# A minibinder along a strand of an SDR family oxidoreductase

Target, an SDR family oxidoreductase: MAGLVWAIGSILLKPLARLSVSDFQDTYHTNVIGAALAAQAAQQPLKAGKGSMVFFSSVAATQGFTNHAAISAAKAAVEGLSKALAAELAPDVRVNVIAPSLSQSKMAEPLLMNEAMAKGLAQMHPLGRLGQPSDFAGLVSLLLDPEKSGWITGAVIAVDGGRGALAVNGRGR

Starting binder: MKITKEELDKKIVKFIEFFFDLLDDIEDDNSTAGGVLQFDSETNEIKINPPKAKNKDSLDPAISEGIKVIKEFVEEVEKLSQ

The predicted pose of the binder on its target:
Amino acid sequence: MAGLVWAIGSILLKPLARLSVSDFQDTYHTNVIGAALAAQAAQQPLKAGKGSMVFFSSVAATQGFTNHAAISAAKAAVEGLSKALAAELAPDVRVNVIAPSLSQSKMAEPLLMNEAMAKGLAQMHPLGRLGQPSDFAGLVSLLLDPEKSGWITGAVIAVDGGRGALAVNGRGR
Amino acid sequence: MKITKEELDKKIVKFIEFFFDLLDDIEDDNSTAGGVLQFDSETNEIKINPPKAKNKDSLDPAISEGIKVIKEFVEEVEKLSQ
Repeated sequence: MAGLVWAIGSILLKPLARLSVSDFQDTYHTNVIGAALAAQAAQQPLKAGKGSMVFFSSVAATQGFTNHAAISAAKAAVEGLSKALAAELAPDVRVNVIAPSLSQSKMAEPLLMNEAMAKGLAQMHPLGRLGQPSDFAGLVSLLLDPEKSGWITGAVIAVDGGRGALAVNGRGR
Repeated sequence: MKITKEELDKKIVKFIEFFFDLLDDIEDDNSTAGGVLQFDSETNEIKINPPKAKNKDSLDPAISEGIKVIKEFVEEVEKLSQ
């Protein structure tokens, strides 16, 4: 087995005052335990193939947002888990994380029909737009290719239009 | 079947499209979203497993299915290598 991309996850956005114990547990189980069990199932085949794993976190793992307490904690735990796995599975298996921000999708377009709302969400990103699937595919391909990324492991790579790291003046953009 | 870099990139783009289509559940929906991409360089096998139906009451079925497809892919690749 030369590569695994595990993108199974969930999102829960809820004010702290409304979060239950089960909200935290279910969010952690889906996003963190799911990734750990995927790694557990794939570790020996990936060792045999000198392969790599790619997981997905979120900009919310490092940038604070309202109503994100449960999901932010879980996505930060994915980043911590991935670094621990990268250390344990070296030198045989590389483990890296992509941290995305809000991206445009075919199913989201009907739900976000207001052009002013879509423009507002786009302007939250220093690069002035929502992400697209093509913004991530090249990095995923690179992280799975030992000839191009064989020196990259334990990395958390933001693909978020600058949202997590940068504060910019929206005027003149 | 040996996969070209270009073919792999096209499959990755399609996989990411499935991922984003399901991450748009932004409200109090505990639906599991995403998918699994697996490949093997010796047998040239590649498999993309799209997400299953939403699970309103449990998140274990989607994880269990994802683990199952990893194990099935490993077994399939081992058979092709014999």

The site centres on the strand that opens the target sequence. The binder lays its own strand alongside, pairing backbone to backbone from the target's A2 to G9. Binder helix 1 covers a hydrophobic surface around the target's F56, P133, F136 and V140, while helix 2 lies on the other side, against W6 and the target helix running from H29 to P45. All structures and binding outcomes here are computed predictions, not experimental measurements.

## The paired strand and its flanks

We begin with A33V+Q38L in the binder's strand, where A33 hydrogen-bonds through its backbone to the target's G9 and Q38 rests against the target's M1. The prediction is that the pair strengthens binding, so it becomes the current lead. V33 keeps the backbone bond, and L38 adds the target's L4. Valine's preference for strands and leucine's extra hydrophobic contact could both contribute.

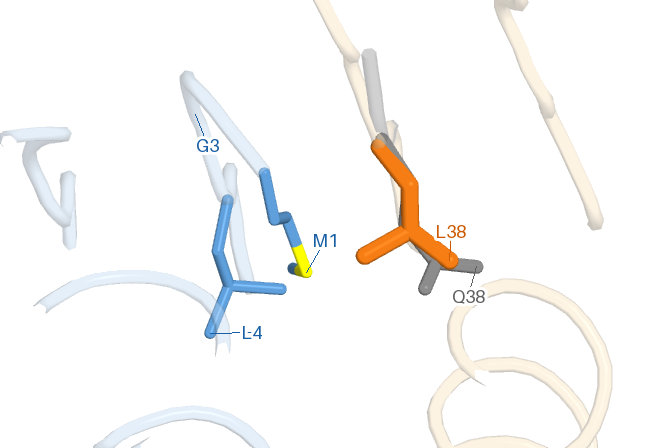
Q38L beside the target's M1, G3 and L4, with the old side chain gray, the new one orange and target residues blue. The close-ups each come from a single predicted structure, whose polar contacts are dashed; the discussion ignores those that don't recur across predictions.

F19L+L38Y changes the binder residues lying on the target's A7 and on its M1 and L4, respectively. Predicted binding hardly moves, and the lead stands. L19 still meets A7, while Y38 trades M1 for the target's L46. The binder's F39 and D40 lose hydrogen bonds to the target's first residues, perhaps cancelling any gain.

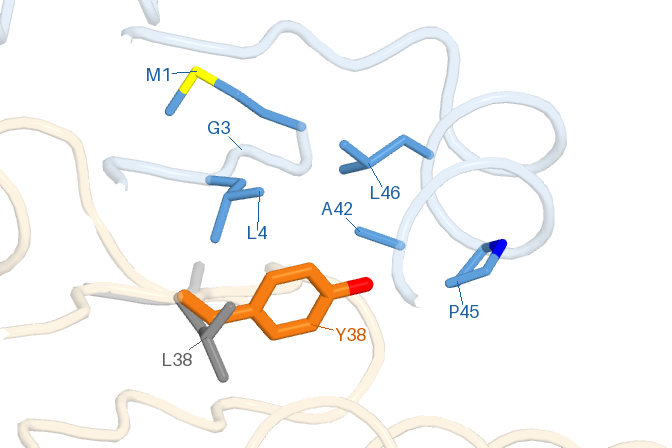
L38Y with the target's M1, L4, P45 and L46.

F39V+I63V shrinks F39, which here touches the target's A2, and I63, which touches its T30 and G34. The variant is modelled to engage the target about as strongly as the current lead, which we keep. V39 retains the backbone bonds and V63 adds the target's W6, so smaller hydrophobic residues seem adequate in this setting.

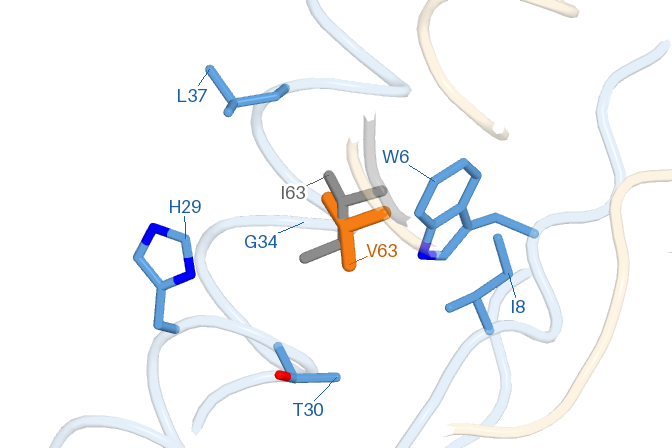
I63V with the target's W6, T30 and G34.

In F15Y+L23S+D60E, F15 starts against the target's V5 and A7, L23 grazes its I11 and S105, and D60 hydrogen-bonds to its H29. With these mutations the binder is expected to track the lead closely, and they are set aside. Y15 keeps only V5, S23 makes no lasting contact, and E60 merely brushes H29. The lost contacts probably contribute little.

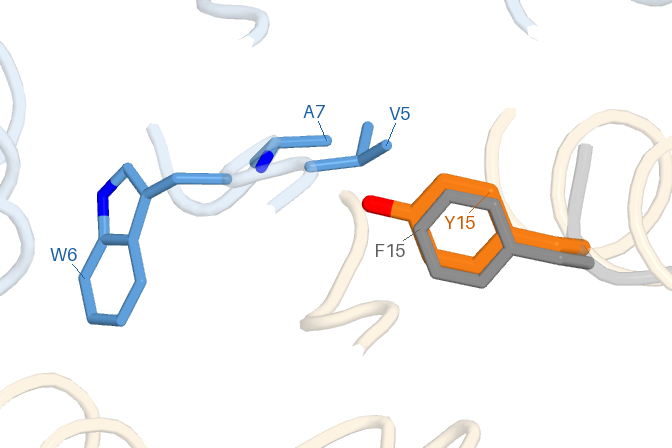
F15Y with the target's V5, W6 and A7.

L37M+G66L alters binder L37, paired with the target's V5, and G66 in helix 2, which scarcely reaches the target's W6 and I8. Predicted binding improves greatly, making this the current lead. M37 does what leucine did, whereas L66 now sits against W6. I suspect leucine fills a gap beside the indole and steadies the helix better than glycine, though neither mutation is tested alone.

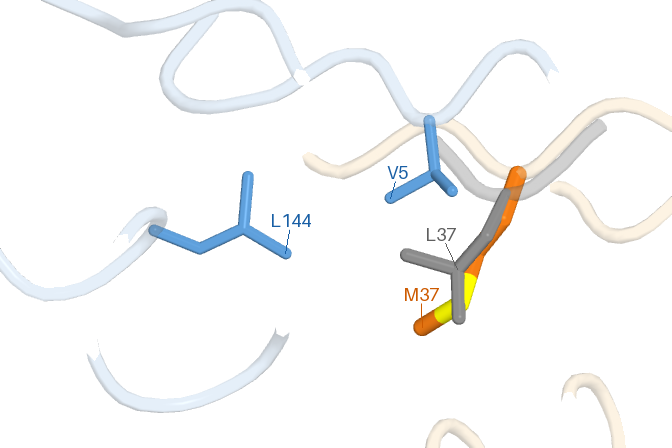
L37M with the target's V5 and L144.

## Helix 1 and the neighbouring strand

F20M+V36W replaces F20, nestled among the target's F56, P100, L102, P133 and F136, and V36, which touches its W6. The pair is predicted to weaken binding sharply and is dropped. The complex cannot be placed reliably, so there are no new contacts to read. Methionine may fill the aromatic pocket poorly, or tryptophan may crowd W6.

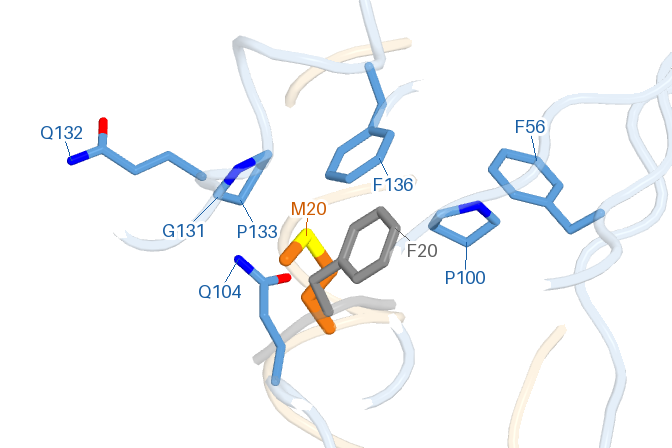
F20M with the target's F56, P100, P133 and F136.

L23F+D24P falls at the end of helix 1, where L23 touches the target's G9 and D24 skims its Q104 and S105. It badly impairs modelled binding, so the lead stays. F23 contacts the target's M107 instead, and the binder's F19 and I26 lose the target's G9 and I11. Proline lacks a backbone NH and may distort this last turn, although the bulkier F23 could also be responsible.

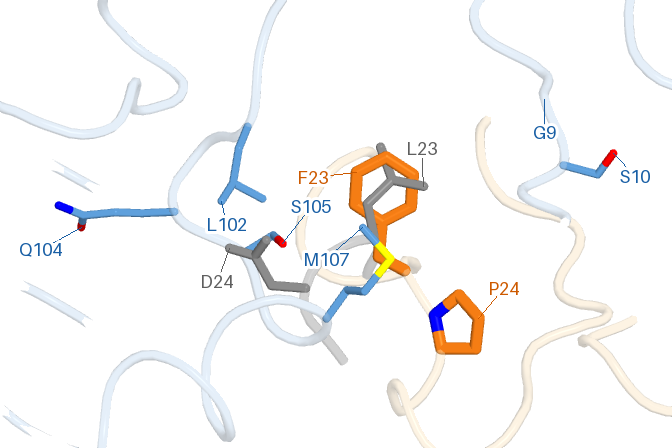
L23F+D24P with the target's G9, Q104, S105 and M107.

Next is F39V+S41D. In the current lead, F39 reaches the target's A2, G3 and L144, while S41 only brushes A2. This variant is computed to engage the target far less strongly and is discarded. V39 keeps the backbone bonds but misses L144, and D41 gains nothing. F39V was tolerated earlier, in a lead whose F39 did not reach L144, so either that contact now matters or the added charge is costly.

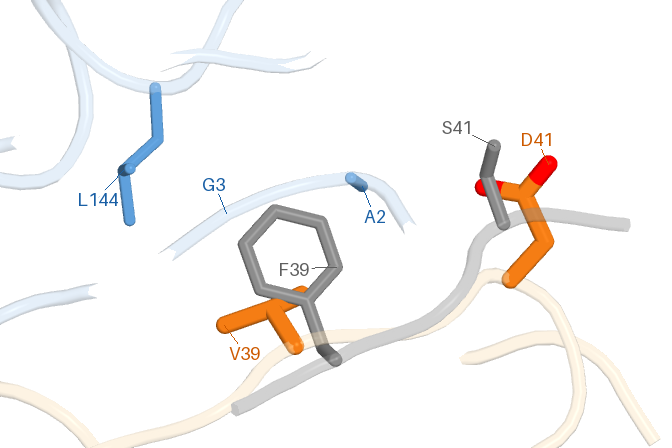
F39V+S41D with the target's A2, G3 and L144.

## The two helical faces

D28I+L66R+V74I changes D28, in slight contact with the target's I11, along with L66 on the target's W6 and V74 on its P45. With this set, the binder is expected to fall far short of the lead, which remains. No dependable arrangement emerges. Arginine in the hydrophobic space beside W6 is my main suspect, but the other mutations are not excluded.

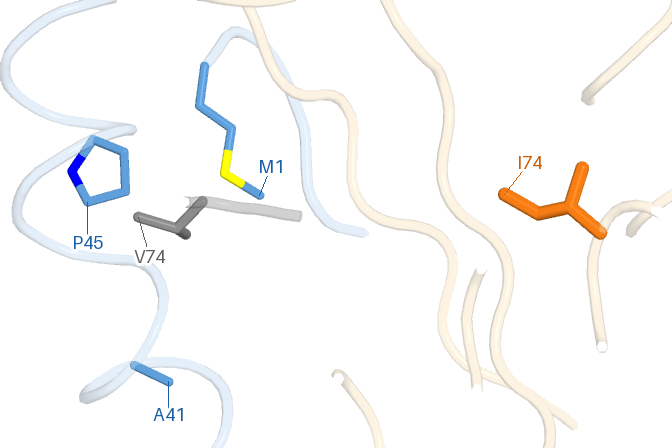
V74I laid onto the earlier design's pose, with the target's M1, A41 and P45.

I12S+I16F takes I12 from the target's A137, V140 and S141, and I16 from its F56, P133, A137 and V140. Predicted binding deteriorates markedly, and we keep the lead. S12 hydrogen-bonds to S141 but loses V140. F16 adds the target's F136, while the binder's F19 and F20 each shed a contact. A hydrogen bond may be poor compensation for hydrophobic burial, and the new ring may displace its neighbours.

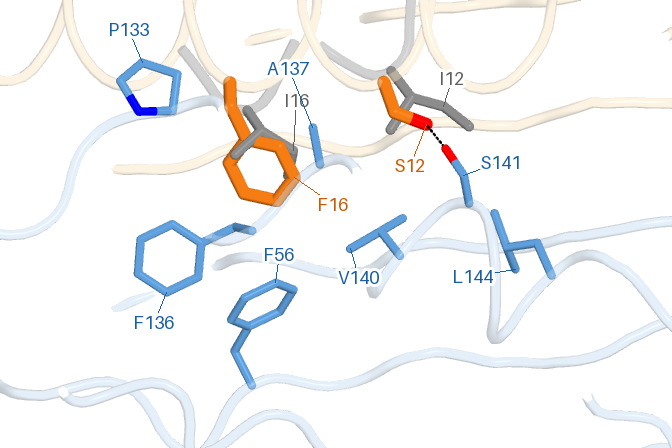
I12S+I16F with the target's F56, F136, A137, V140 and S141.

V13A+F73E removes V13 from the target's A137 and F73 from its M1. The forecast is much weaker binding, so neither is retained. The binder's position becomes uncertain. Both mutations strip hydrophobic surface, which could loosen the interface or the binder's own fold.

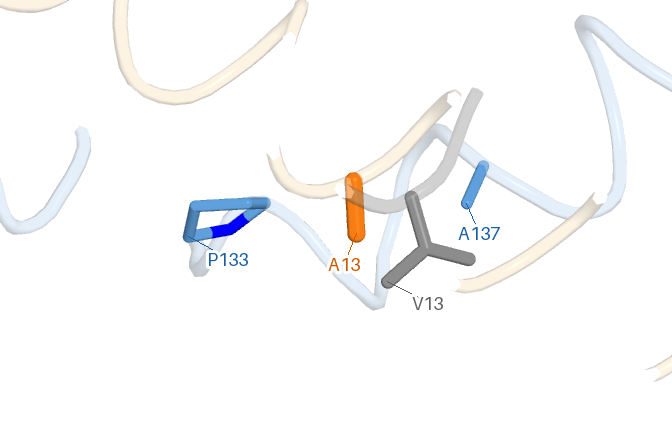
V13A with the target's P133 and A137.

K5R+F20I+F39T changes K5, which forms a salt bridge with the target's D145 near its like-charged K148, together with F20 in the F56 pocket and F39 against the target's L144. Computed binding is severely impaired, and the lead is unchanged. Again no trustworthy complex results. Both variants lacking F20 behave this way, suggesting that its flat ring matters, though both carry other mutations.

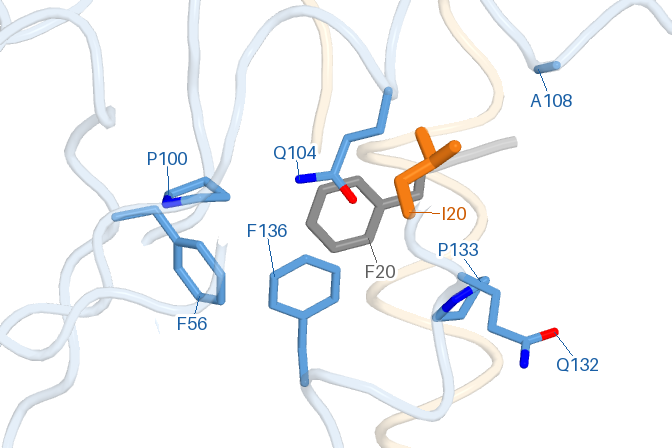
F20I with the target's F56, P100, P133 and F136.

## The loop and the rim

In I26M+N30G+M37L, I26 touches the target's I11, N30 grazes its I11 and L12, and M37 pairs with its V5. The variant is predicted to engage the target more strongly and becomes the current lead. M26 adds the target's S10, G30 forms a backbone hydrogen bond with I11, and the binder's D28 meets the target's L13. Glycine's flexibility may let the strand pairing extend. The restored L37 keeps the same contacts, hinting that L66 drove the earlier gain.

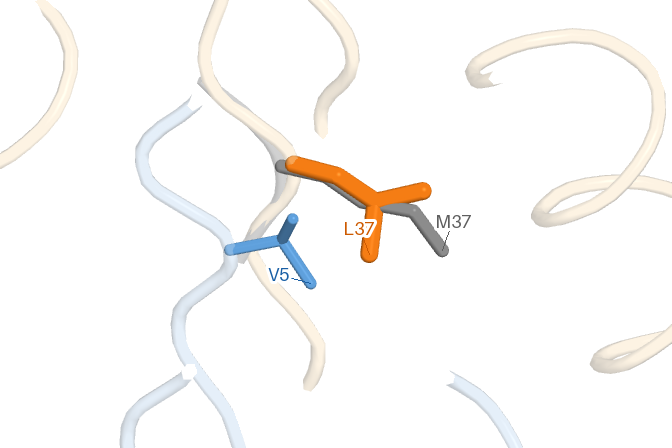
M37L with the target's V5.

L59A shortens a helix 2 residue that only skims the target's D26 and T30. With it included, the binder is expected to outbind the current lead, and it is carried forward. A59 just brushes T30, so contacts do not explain the gain. Perhaps a large hydrophobic side chain is simply unhelpful on this polar rim.

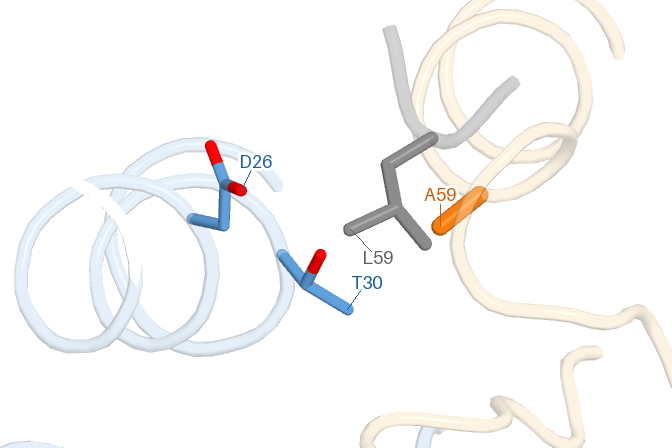
L59A with the target's D26 and T30.

K5Q+F39V alters K5, salt-bridged to the target's D145, and F39, against its A2, G3 and L144. Modelled binding deteriorates steeply, so the lead stands. Q5 hydrogen-bonds to the target's S141 instead, V39 misses L144, and the binder's I12 and I16 shift their contacts. Losing both the charge pair and the ring may unseat helix 1.

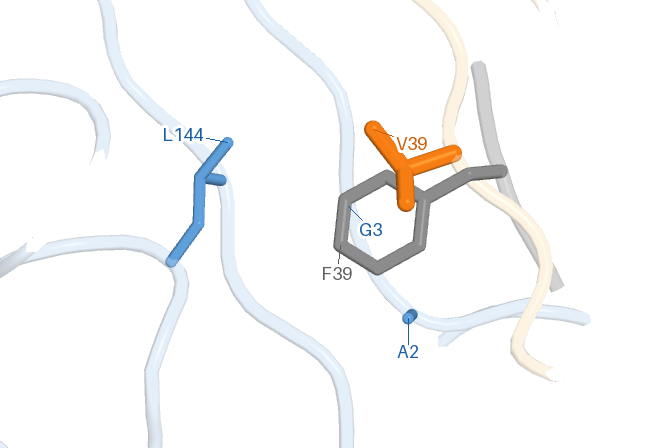
F39V with the target's A2, G3 and L144.

## What the target wants

The best design carries A33V+Q38L+G66L+I26M+N30G+L59A. It has a confidently modelled interface and is predicted to bind far better than the start.

Final binder: MKITKEELDKKIVKFIEFFFDLLDDMEDDGSTVGGVLLFDSETNEIKINPPKAKNKDSADPAISELIKVIKEFVEEVEKLSQ

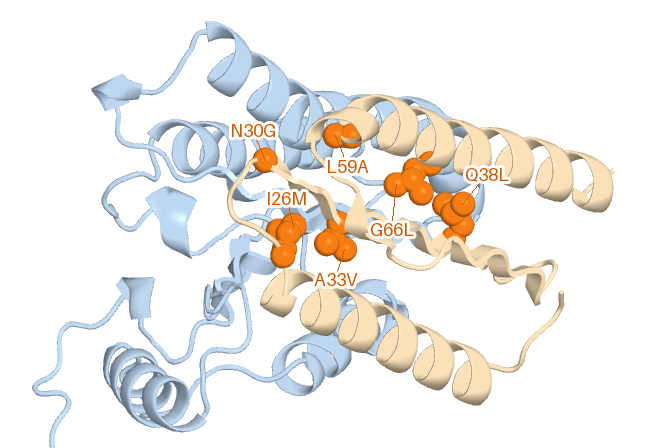
The final complex, with the target pale blue, the binder pale orange and side chains that differ from the start as orange spheres.

The predictions favor a long backbone pairing, from binder F39 at the target's A2 to binder G30 and D28 at its I11 and L13, with hydrophobic side chains on both flanks. On helix 1, they favor aliphatic I12 and I16 over the target's V140, aromatic F20 in the F56 pocket, and positive K5 facing the target's D145. On helix 2, they favor leucine at 66, joining I63, I67 and I70 around the target's W6, and small alanine at 59. Along the binder's strand, position 37 accepts leucine or methionine, 38 suits leucine, and 39 is safest as phenylalanine reaching the target's L144.

They disfavor variants with polar or charged residues at binder positions 12, 66 or 73, non-aromatic residues at 20, a bulky ring at 16 or 36, or proline at 24. These warnings all come from combined mutations, so the share of each remains an inference.